Nanobody design against small nuclear ribonucleoprotein associated homolog 13

Target sequence: MADDGVNPKAFPLADTNLSQKLMDLVQQAMNYKQLKKGANEATKTLNRGISEIIVMAADAEPLEILLHLPLLCEDKNVPYVFVRSKAALGRACGVTRPVIAASITQNEGSQLKSQIQKIKEDVEKLLI

Starting nanobody, numbered sequentially along the chain: EVQLVESGGGLVQAGGSLRLSCVASGITLEDRVTAWYRQPPGNERDWVATIYGRITVYADSVKGRFTVSRDNAKNTLYLQMNSLEPEDTATYYCWDMKAQIWGQGTLVTVSS

Co-folded model of the target and the binder:
């Protein structure tokens, strides 16, 4: 069930368990240099075909700055999901400022490959 | 220097149409996320529409009445506004995500 304070256009919204998995994955992706931060950077990774997962923040103000991303993700067949807090996403990205969108990027030799795949499956269940 | 210049605003009666233009210089609009916003008198700036490549997204209040498009040869963003209502009265701005810049705005007044 979505939180009453969350914009309904922030769909799909990760529950608490998935949100924690996503924050952990974002932190690891940052450490392995498989992370791009920001809405403009996320858009570029989708256009270039190197994105595995797009994570967005439901409390972005205005949220509409992100709304092309779900459509672009659907066009590119990339899973996408909203988490509740841009502050939390920023911390997972290793910065002290809020981050409203992040892209976890491809790396064939990465130790993250299996974890990325498991989380993609979890996110895809929300998009059905 | 990057500039966005809006034009095409004016006074129109309810039910009428206008086409706004936003000419860009210093950037090429083709591969950029760009948008139209509007600011009604005495209110905050509201999002209207966004375009990236072939993807367009509209605010619910304008969907079906407004169409955003881009002419890459003229480096110009357009907003076609049909079935105008007095509530559409506002200063309309174009905006570029990467540069985070606004144009100067063009005033649209819809009279009843």
């Amino acid at each position: 069930m979505a939180d009453d304070g969350v914009n309904p256009k922030a769909f799909p919204l990760a529950d608490t368990n998935l949100s924690q998995k996503l924050m952990d994955l974002v932190q690891q992706a940052m450490n392995y240099k498989q992370l791009k931060k920001g809405a403009n950077e996320a858009t570029k990774t989708l256009n270039r075909g190197i994105s595995e997962i797009i994570v967005m923040a439901a409390d972005a103000e205005p949220l509409e700055i992100l709304l092309h991303l779900p459509l672009l993700c659907e066009d590119k067949n990339v899973p996408y999901v909203f988490v509740r807090s841009k502050a939390a996403l920023g911390r997972a990205c290793g910065v002290t400022r809020p981050v409203i969108a992040a892209s976890i990027t491809q790396n064939e030799g990465s130790q993250l490959k299996s974890q990325i795949q498991k989380i993609k499956e979890d996110v895809e269940k929300l998009l059905i | 220097e990057v500039q966005l210049v809006e034009s095409g605003g004016g006074l129109v009666q309810a039910g009428g149409s206008l086409r706004l233009s936003c000419v860009a210089s210093g950037i090429t609009l083709e591969d950029r996320v760009t948008a139209w916003y509007r600011q009604p008198p005495g209110n905050e700036r509201d999002w209207v529409a966004t375009i990236y490549g072939r993807i367009t997204v509209y605010a619910d209040s304008v969907k079906g009445r407004f169409t955003v498009s881009r002419d890459n040869a003229k480096n110009t963003l357009y907003l076609q506004m049909n079935s105008l209502e007095p509530e559409d009265t506002a200063t309309y701005y174009c905006w570029d995500m990467k540069a985070q810049i606004w144009g100067q705005g063009t005033l649209v007044t819809v009279s009843s």

All structures and effects on binding described here are computed predictions, not measurements.

1. True or false: relative to the starting design, Thr56Asn/Lys98Arg is predicted to favor binding? False; it is predicted to disfavor binding. Originally, the binder's Thr56 in CDR2 grazes target Leu71, and Lys98 in CDR3 rests against target Asn40. Arginine keeps the charge but has a broader tip, while asparagine gives up threonine's methyl group. The variant cannot be placed reliably, so the cause is unclear. The starting design remains the baseline.

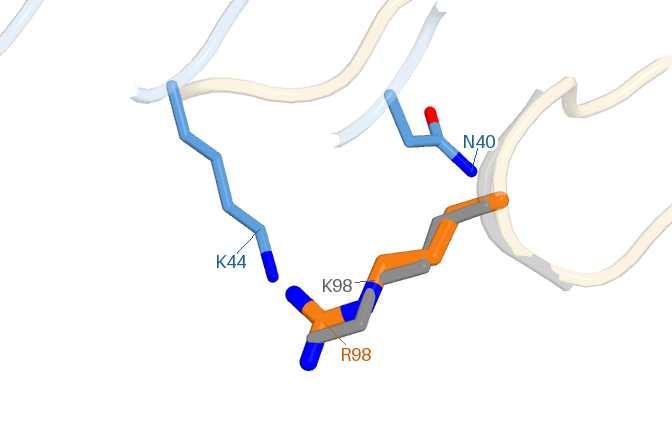
Lys98Arg near target Asn40 and Lys44, with the old side chain gray, the new one orange and target residues blue. Throughout, dashed lines are the polar contacts of just the one model drawn; some don't hold up in repeat predictions, and the text doesn't count them.

2. Suppose Tyr52Phe/Val57Leu/Met97Leu were present. Would the nanobody be a poorer binder? Yes, it is predicted to be much poorer, and the baseline stays. In CDR2, Tyr52 lies against target Thr43, Asn47 and Leu72 and hydrogen-bonds to Asn47, while Val57 meets target Leu67 and His68. Met97 in CDR3 spans target Ala39, Asn40, Ile65 and His68. No dependable complex emerges; losing tyrosine's hydroxyl or methionine's flexible reach could be responsible.

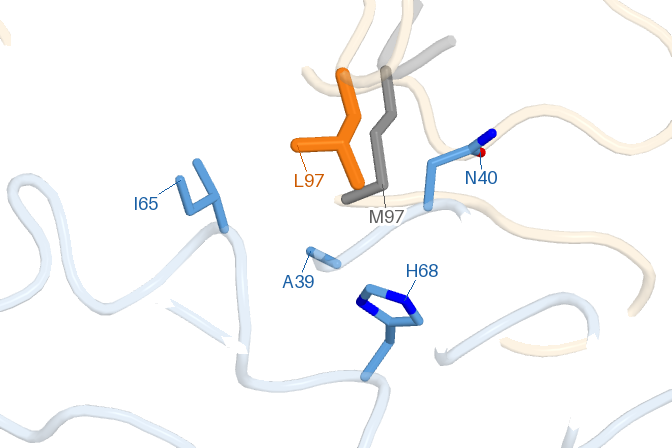
Met97Leu among target Ala39, Asn40, Ile65 and His68.

3. How does Arg32Asn/Ala99Glu alter the interaction with the target? The predicted interaction is enhanced, and this design becomes the baseline. Neither Arg32 in CDR1 nor Ala99 in CDR3 had a stable contact. Asn32 now brushes target Asn40, Glu99 has no steady partner, and the binder's Lys98 loses its packing on Asn40. These contacts do little to explain the gain, though a less positive binder might suit a site bearing Lys44 and Arg48.

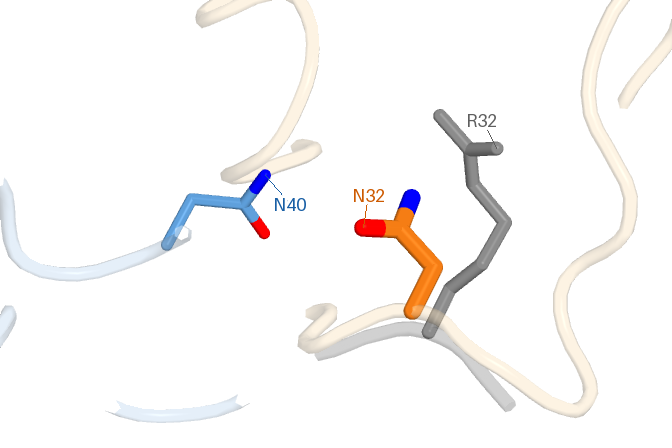
Arg32Asn beside target Asn40.

4. True or false: Val33Arg/Ile55Thr is expected to favor binding? False; it is expected to disfavor binding strongly, and is discarded. In the baseline, Val33 in CDR1 sits against target Thr43 and His68, and Ile55 in CDR2 covers target His68, Leu71 and Leu72. The variant's placement is uncertain. A long, charged arginine may not fit valine's space, and threonine offers the leucines less nonpolar surface.

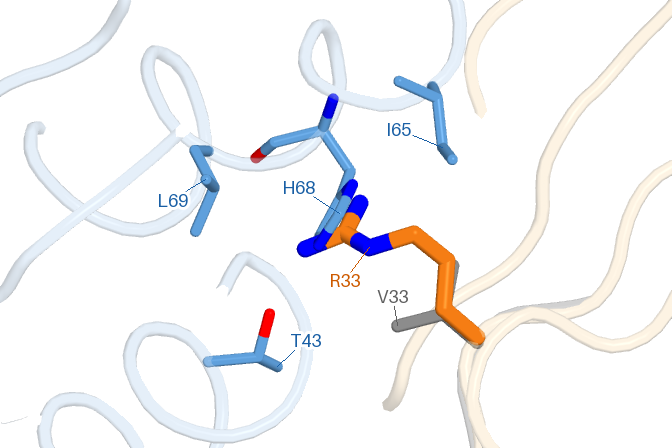
Val33Arg overlaid on the earlier pose, with target Thr43, Ile65, His68 and Leu69.

5. With Thr50His/Thr56Leu/Trp95Leu, would the nanobody be a poorer binder? Yes, a far poorer one by prediction, so the baseline holds. Thr50 in CDR2 only skims target Glu64 and His68, Thr56 skims target Leu71, and Trp95 in CDR3 leans on target Ile65. Leucine cannot match tryptophan's broad face, and histidine may crowd position 50, but without a trustworthy complex neither explanation can be checked.

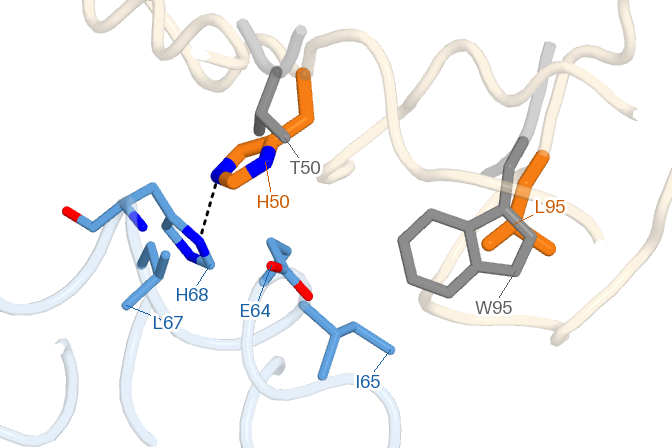
Thr50His and Trp95Leu near target Glu64, Ile65, Leu67 and His68.

6. What does Val33Ala/Val57Met do to the interaction? The modelled interaction is greatly diminished, and the baseline is retained. Val33 contacts target Thr43 and His68, while Val57 contacts target Leu67, His68 and Leu71. Alanine could leave a gap, and methionine needs more room than valine. The variant finds no clear binding position, and the two effects cannot be separated.

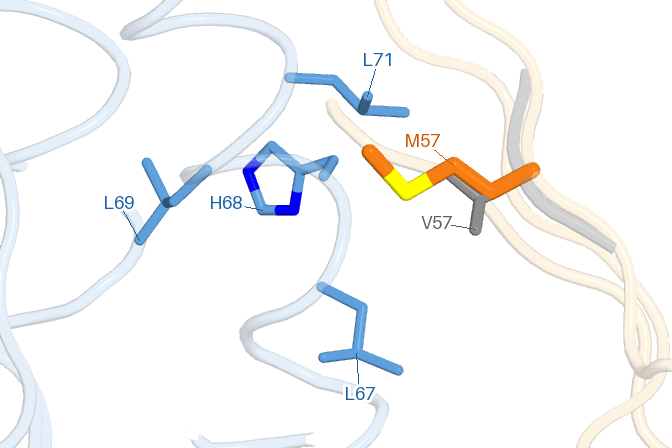
Val57Met overlaid on the earlier pose, with target Leu67, His68, Leu69 and Leu71.

7. True or false: Val33Arg/Met97His should, by prediction, favor binding? False; it strongly disfavors predicted binding and is dropped. Val33 and Met97 both touch target His68, and Met97 also reaches target Ala39, Asn40 and Ile65. The variant has no well-defined pose. Both substitutions put polar groups where nonpolar side chains were packed, which is probably costly unless the new groups find hydrogen-bond partners.

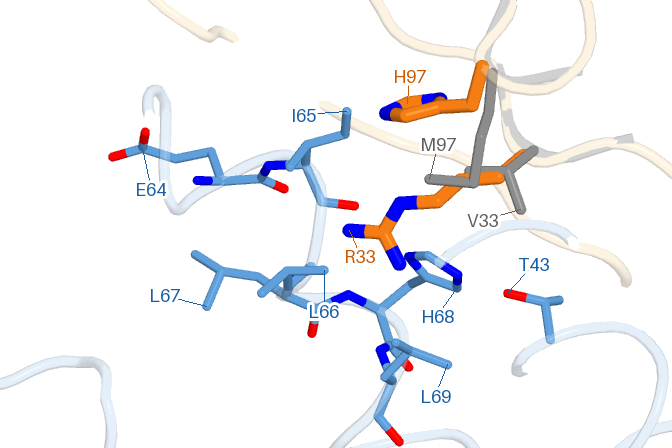
Met97His and Val33Arg overlaid on the earlier pose, with target Thr43 and the stretch from Glu64 to Leu69.

8. Suppose the nanobody carried Thr50Asn/Lys98Tyr. Would it bind less well? Yes, much less well in the prediction, leaving the baseline unchanged. Thr50 has only glancing contact with target Glu64 and His68, as does Lys98 with target Asn40. Tyrosine replaces a flexible, charged chain with a bulky ring, yet such light contacts hardly explain why the variant no longer docks convincingly.

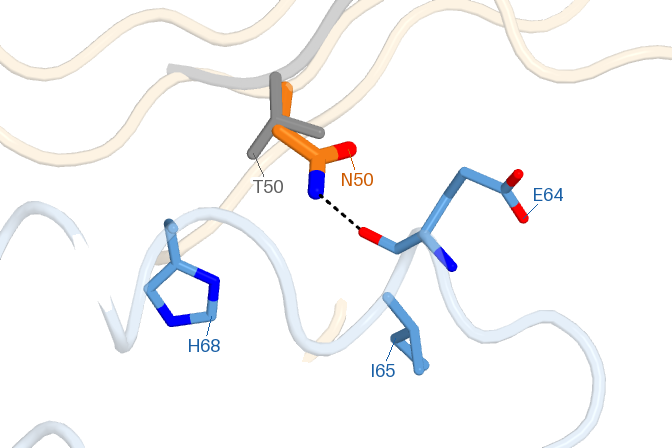
Thr50Asn near target Glu64, Ile65 and His68.

9. How does Thr34Asn/Ile55Leu/Gln100Glu change the interaction? The computed interaction is enhanced, making this the baseline. Positions 34 in CDR1 and 100 in CDR3 have no lasting target contact before or after. Ile55 lay on target His68, Leu71 and Leu72, whereas Leu55 lies on Asn47 and Leu72, and the whole binder shifts. The backbones of binder Asp31 and Val33 now hydrogen-bond to target Lys44 and Asn40 respectively, and Val33 trades packing on His68 for Asn40. Binder Trp47 leaves target Glu64, and Tyr52 leaves target Thr43. The new hydrogen bonds plausibly outweigh these losses.

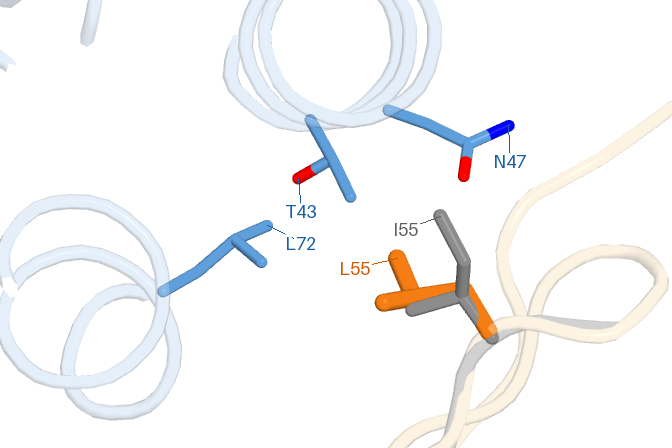
Ile55Leu with target Thr43, Asn47 and Leu72, the old binder overlaid on the new pose.

10. True or false: Asn34Met/Met97Gln is predicted to favor binding? False; it is predicted to disfavor binding sharply, and is not kept. Asn34 has no steady target partner, while Met97 nestles against target Ala39, Asn40 and His68. The variant's position is unresolved. Glutamine has a similar length but a polar tip. Together with the leucine and histidine designs, this suggests position 97 needs both reach and nonpolar character.

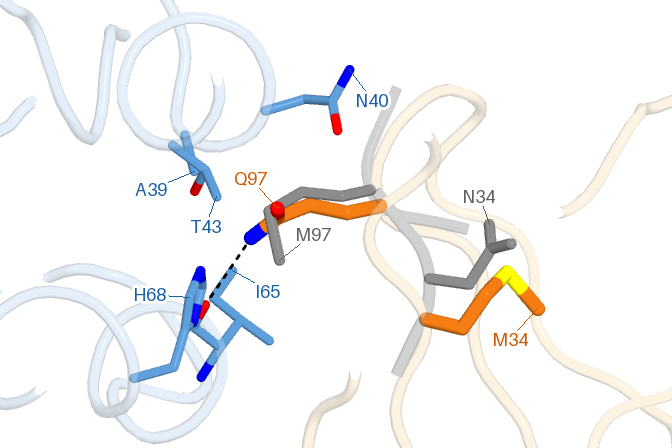
Met97Gln and Asn34Met, with target Ala39, Asn40, Thr43, Ile65 and His68.

11. If Val33Leu/Glu100Pro were present, would this be a poorer binder? Yes, it is expected to be far poorer, so the baseline stands. Val33 fits against target Asn40 and Thr43 while its backbone bonds to Asn40; Glu100 makes no regular contact. No reliable arrangement is found. The larger leucine might push that backbone away, or proline might distort CDR3.

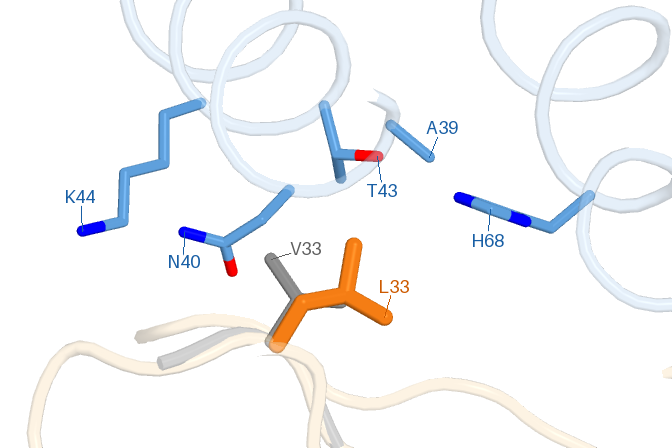
Val33Leu overlaid on the earlier pose, with target Ala39, Asn40, Thr43, Lys44 and His68.

12. What effect does Asn32Thr/Leu55Ile have on the interaction? The predicted interaction is greatly diminished, and the design is set aside. Asn32 brushed target Asn40 and Lys44, but Thr32 holds no contact. Position 55 moves from target Asn47 and Leu72 back to His68, Leu71 and Leu72. The binder shifts: Val33 regains target His68, and framework Tyr37 and Trp47 meet target Pro62 and Glu64 respectively. However, the Asp31 and Val33 backbone hydrogen bonds vanish, along with Val33's packing on Asn40. This largely reverses design 9, suggesting that side-chain branching at position 55 steers the pose, although neither design isolates it.

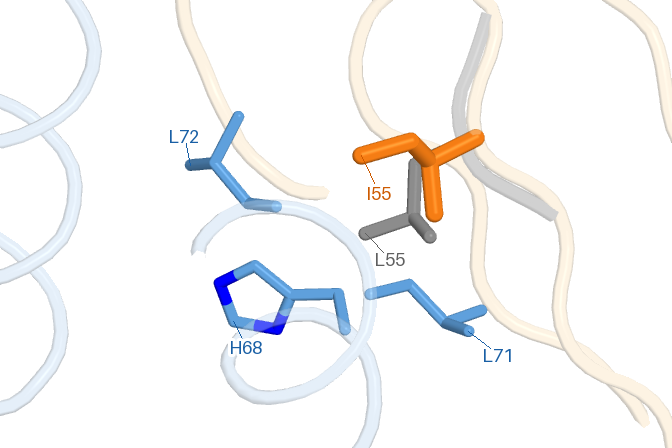
Leu55Ile with target His68, Leu71 and Leu72, the old binder overlaid on the new pose.

13. True or false: the model favors binding with Val57Ser/Glu100Asp? False; predicted binding is strongly disfavored, and the baseline continues. Val57 rests on target Leu71, while Glu100 has no stable partner. The variant does not settle into a credible complex. Aspartate preserves the charge, so the likelier cause is small, polar serine leaving Leu71 poorly covered.

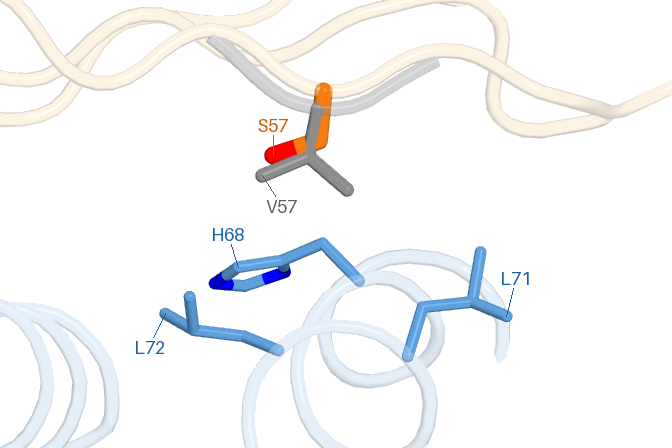
Val57Ser overlaid on the earlier pose, with target His68, Leu71 and Leu72.

14. Suppose Val33Thr/Lys98Leu were introduced. Would binding suffer? Yes, severely according to the prediction, so neither substitution is kept. Val33 and Lys98 both press against target Asn40, with Val33 also touching Thr43. Threonine has valine's shape but swaps a methyl for a hydroxyl, and leucine removes a positive charge near target Glu41. Either could matter, as the variant's pose is too uncertain to tell.

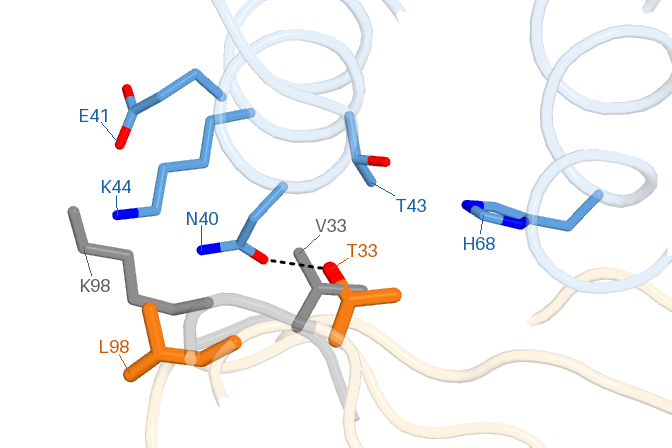
Val33Thr and Lys98Leu near target Asn40, Glu41, Thr43, Lys44 and His68.

15. How does Asn32Pro/Tyr52Asn affect the interaction? The computed interaction is much diminished, and the baseline remains. Asn32 lightly touches target Asn40 and Lys44, and Tyr52 lies along target Lys44 and Asn47. The variant cannot be positioned with confidence. Asparagine lacks tyrosine's broad ring, and proline could bend CDR1 between the residues whose backbones bond to the target.

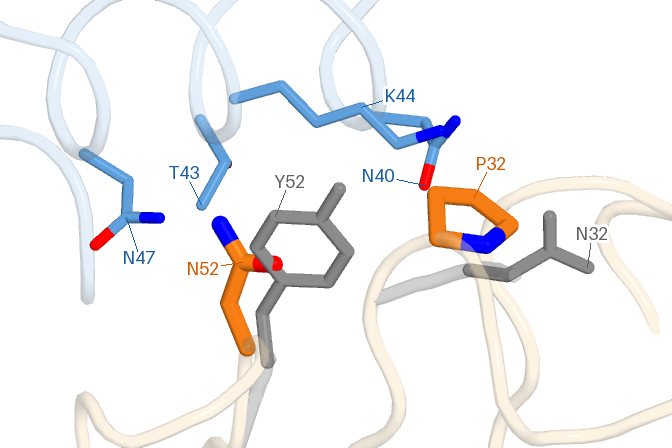
Tyr52Asn and Asn32Pro overlaid on the earlier pose, with target Asn40, Thr43, Lys44 and Asn47.

16. True or false: relative to the baseline, Gly53Glu/Val57Met is expected to favor binding? True, and this design becomes the baseline. Gly53 in CDR2 had no steady contact, but Glu53 hydrogen-bonds to target Asn47 and forms a salt bridge with target Arg48. Met57 extends valine's contact with target Leu71 to His68 and Leu72. Binder Tyr37 gains a hydrogen bond to the backbone of target Glu64, and Tyr52 gains one to Arg48, while Trp47 leaves target Leu67 and Thr50 leaves His68. Charge pairing and wider nonpolar coverage may both contribute. Val57Met also appeared in design 6, whose loss may therefore reflect Val33Ala or the earlier pose.

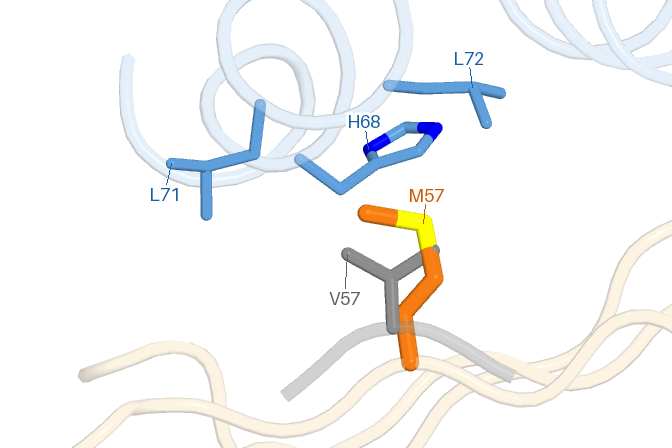
Val57Met against target His68, Leu71 and Leu72.

17. Would Asn32Tyr/Glu53Arg make the nanobody a poorer binder? Yes, a much poorer one by prediction, and the baseline is kept. Asn32 grazes target Asn40, while Glu53 engages target Asn47 and Arg48. The variant yields no dependable pose. Arginine would replace attraction to Arg48 with repulsion, a likely cause, though tyrosine could also crowd CDR1.

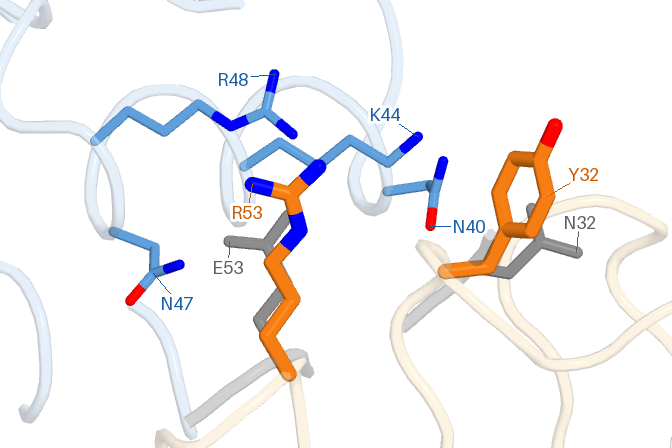
Glu53Arg and Asn32Tyr overlaid on the earlier pose, with target Asn40, Lys44, Asn47 and Arg48.

Design 16 is the best overall, with a confidently modelled interface and far better predicted binding than the start. It carries Arg32Asn/Thr34Asn/Gly53Glu/Ile55Leu/Val57Met/Ala99Glu/Gln100Glu.

Final sequence: EVQLVESGGGLVQAGGSLRLSCVASGITLEDNVNAWYRQPPGNERDWVATIYERLTMYADSVKGRFTVSRDNAKNTLYLQMNSLEPEDTATYYCWDMKEEIWGQGTLVTVSS

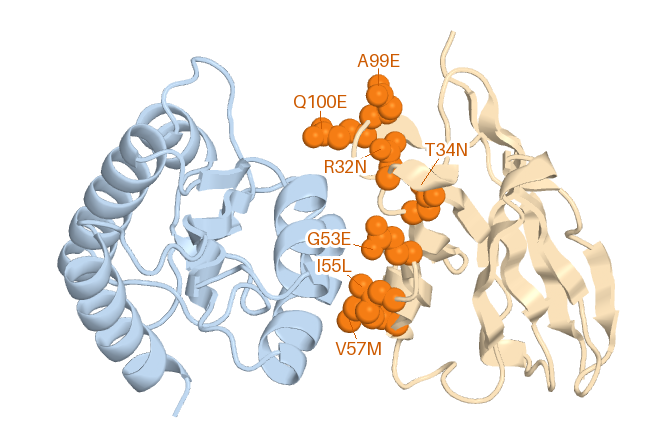
The final complex, with the target pale blue, the binder pale orange and side chains that differ from the start as orange spheres.

The predictions favor a binder that engages two helical stretches of the target. The mostly polar stretch from Ala39 to Arg48 suits hydrogen bonds and complementary charges. Binder Glu53 pairs with Arg48 and bonds to Asn47, Tyr52 offers a ring to Lys44 and Asn47 and a hydrogen bond to Arg48, and Lys98 forms a salt bridge with Glu41. Compact, nonpolar Val33 fits against Asn40 and Thr43, with the binder's Asp31 and Val33 backbones bonding to Lys44 and Asn40.

The stretch from Glu64 to Leu72 mainly favors nonpolar and aromatic side chains. Binder Met57 and Trp47 cover His68 and Leu71, while Tyr37, Trp95 and Trp102 surround Ile65, with Tyr37 also bonding to the Glu64 backbone. Binder Leu55 links the stretches through Asn47 and Leu72, and Met97 links them through Ala39, Asn40 and His68.

The predictions argue against resizing Val33 or making it polar, replacing Tyr52, Met97 or Lys98, putting a positive charge at 53, returning to isoleucine at 55, or placing small polar residues at 55 or 57. Because every design combines substitutions, each of these preferences is an inference.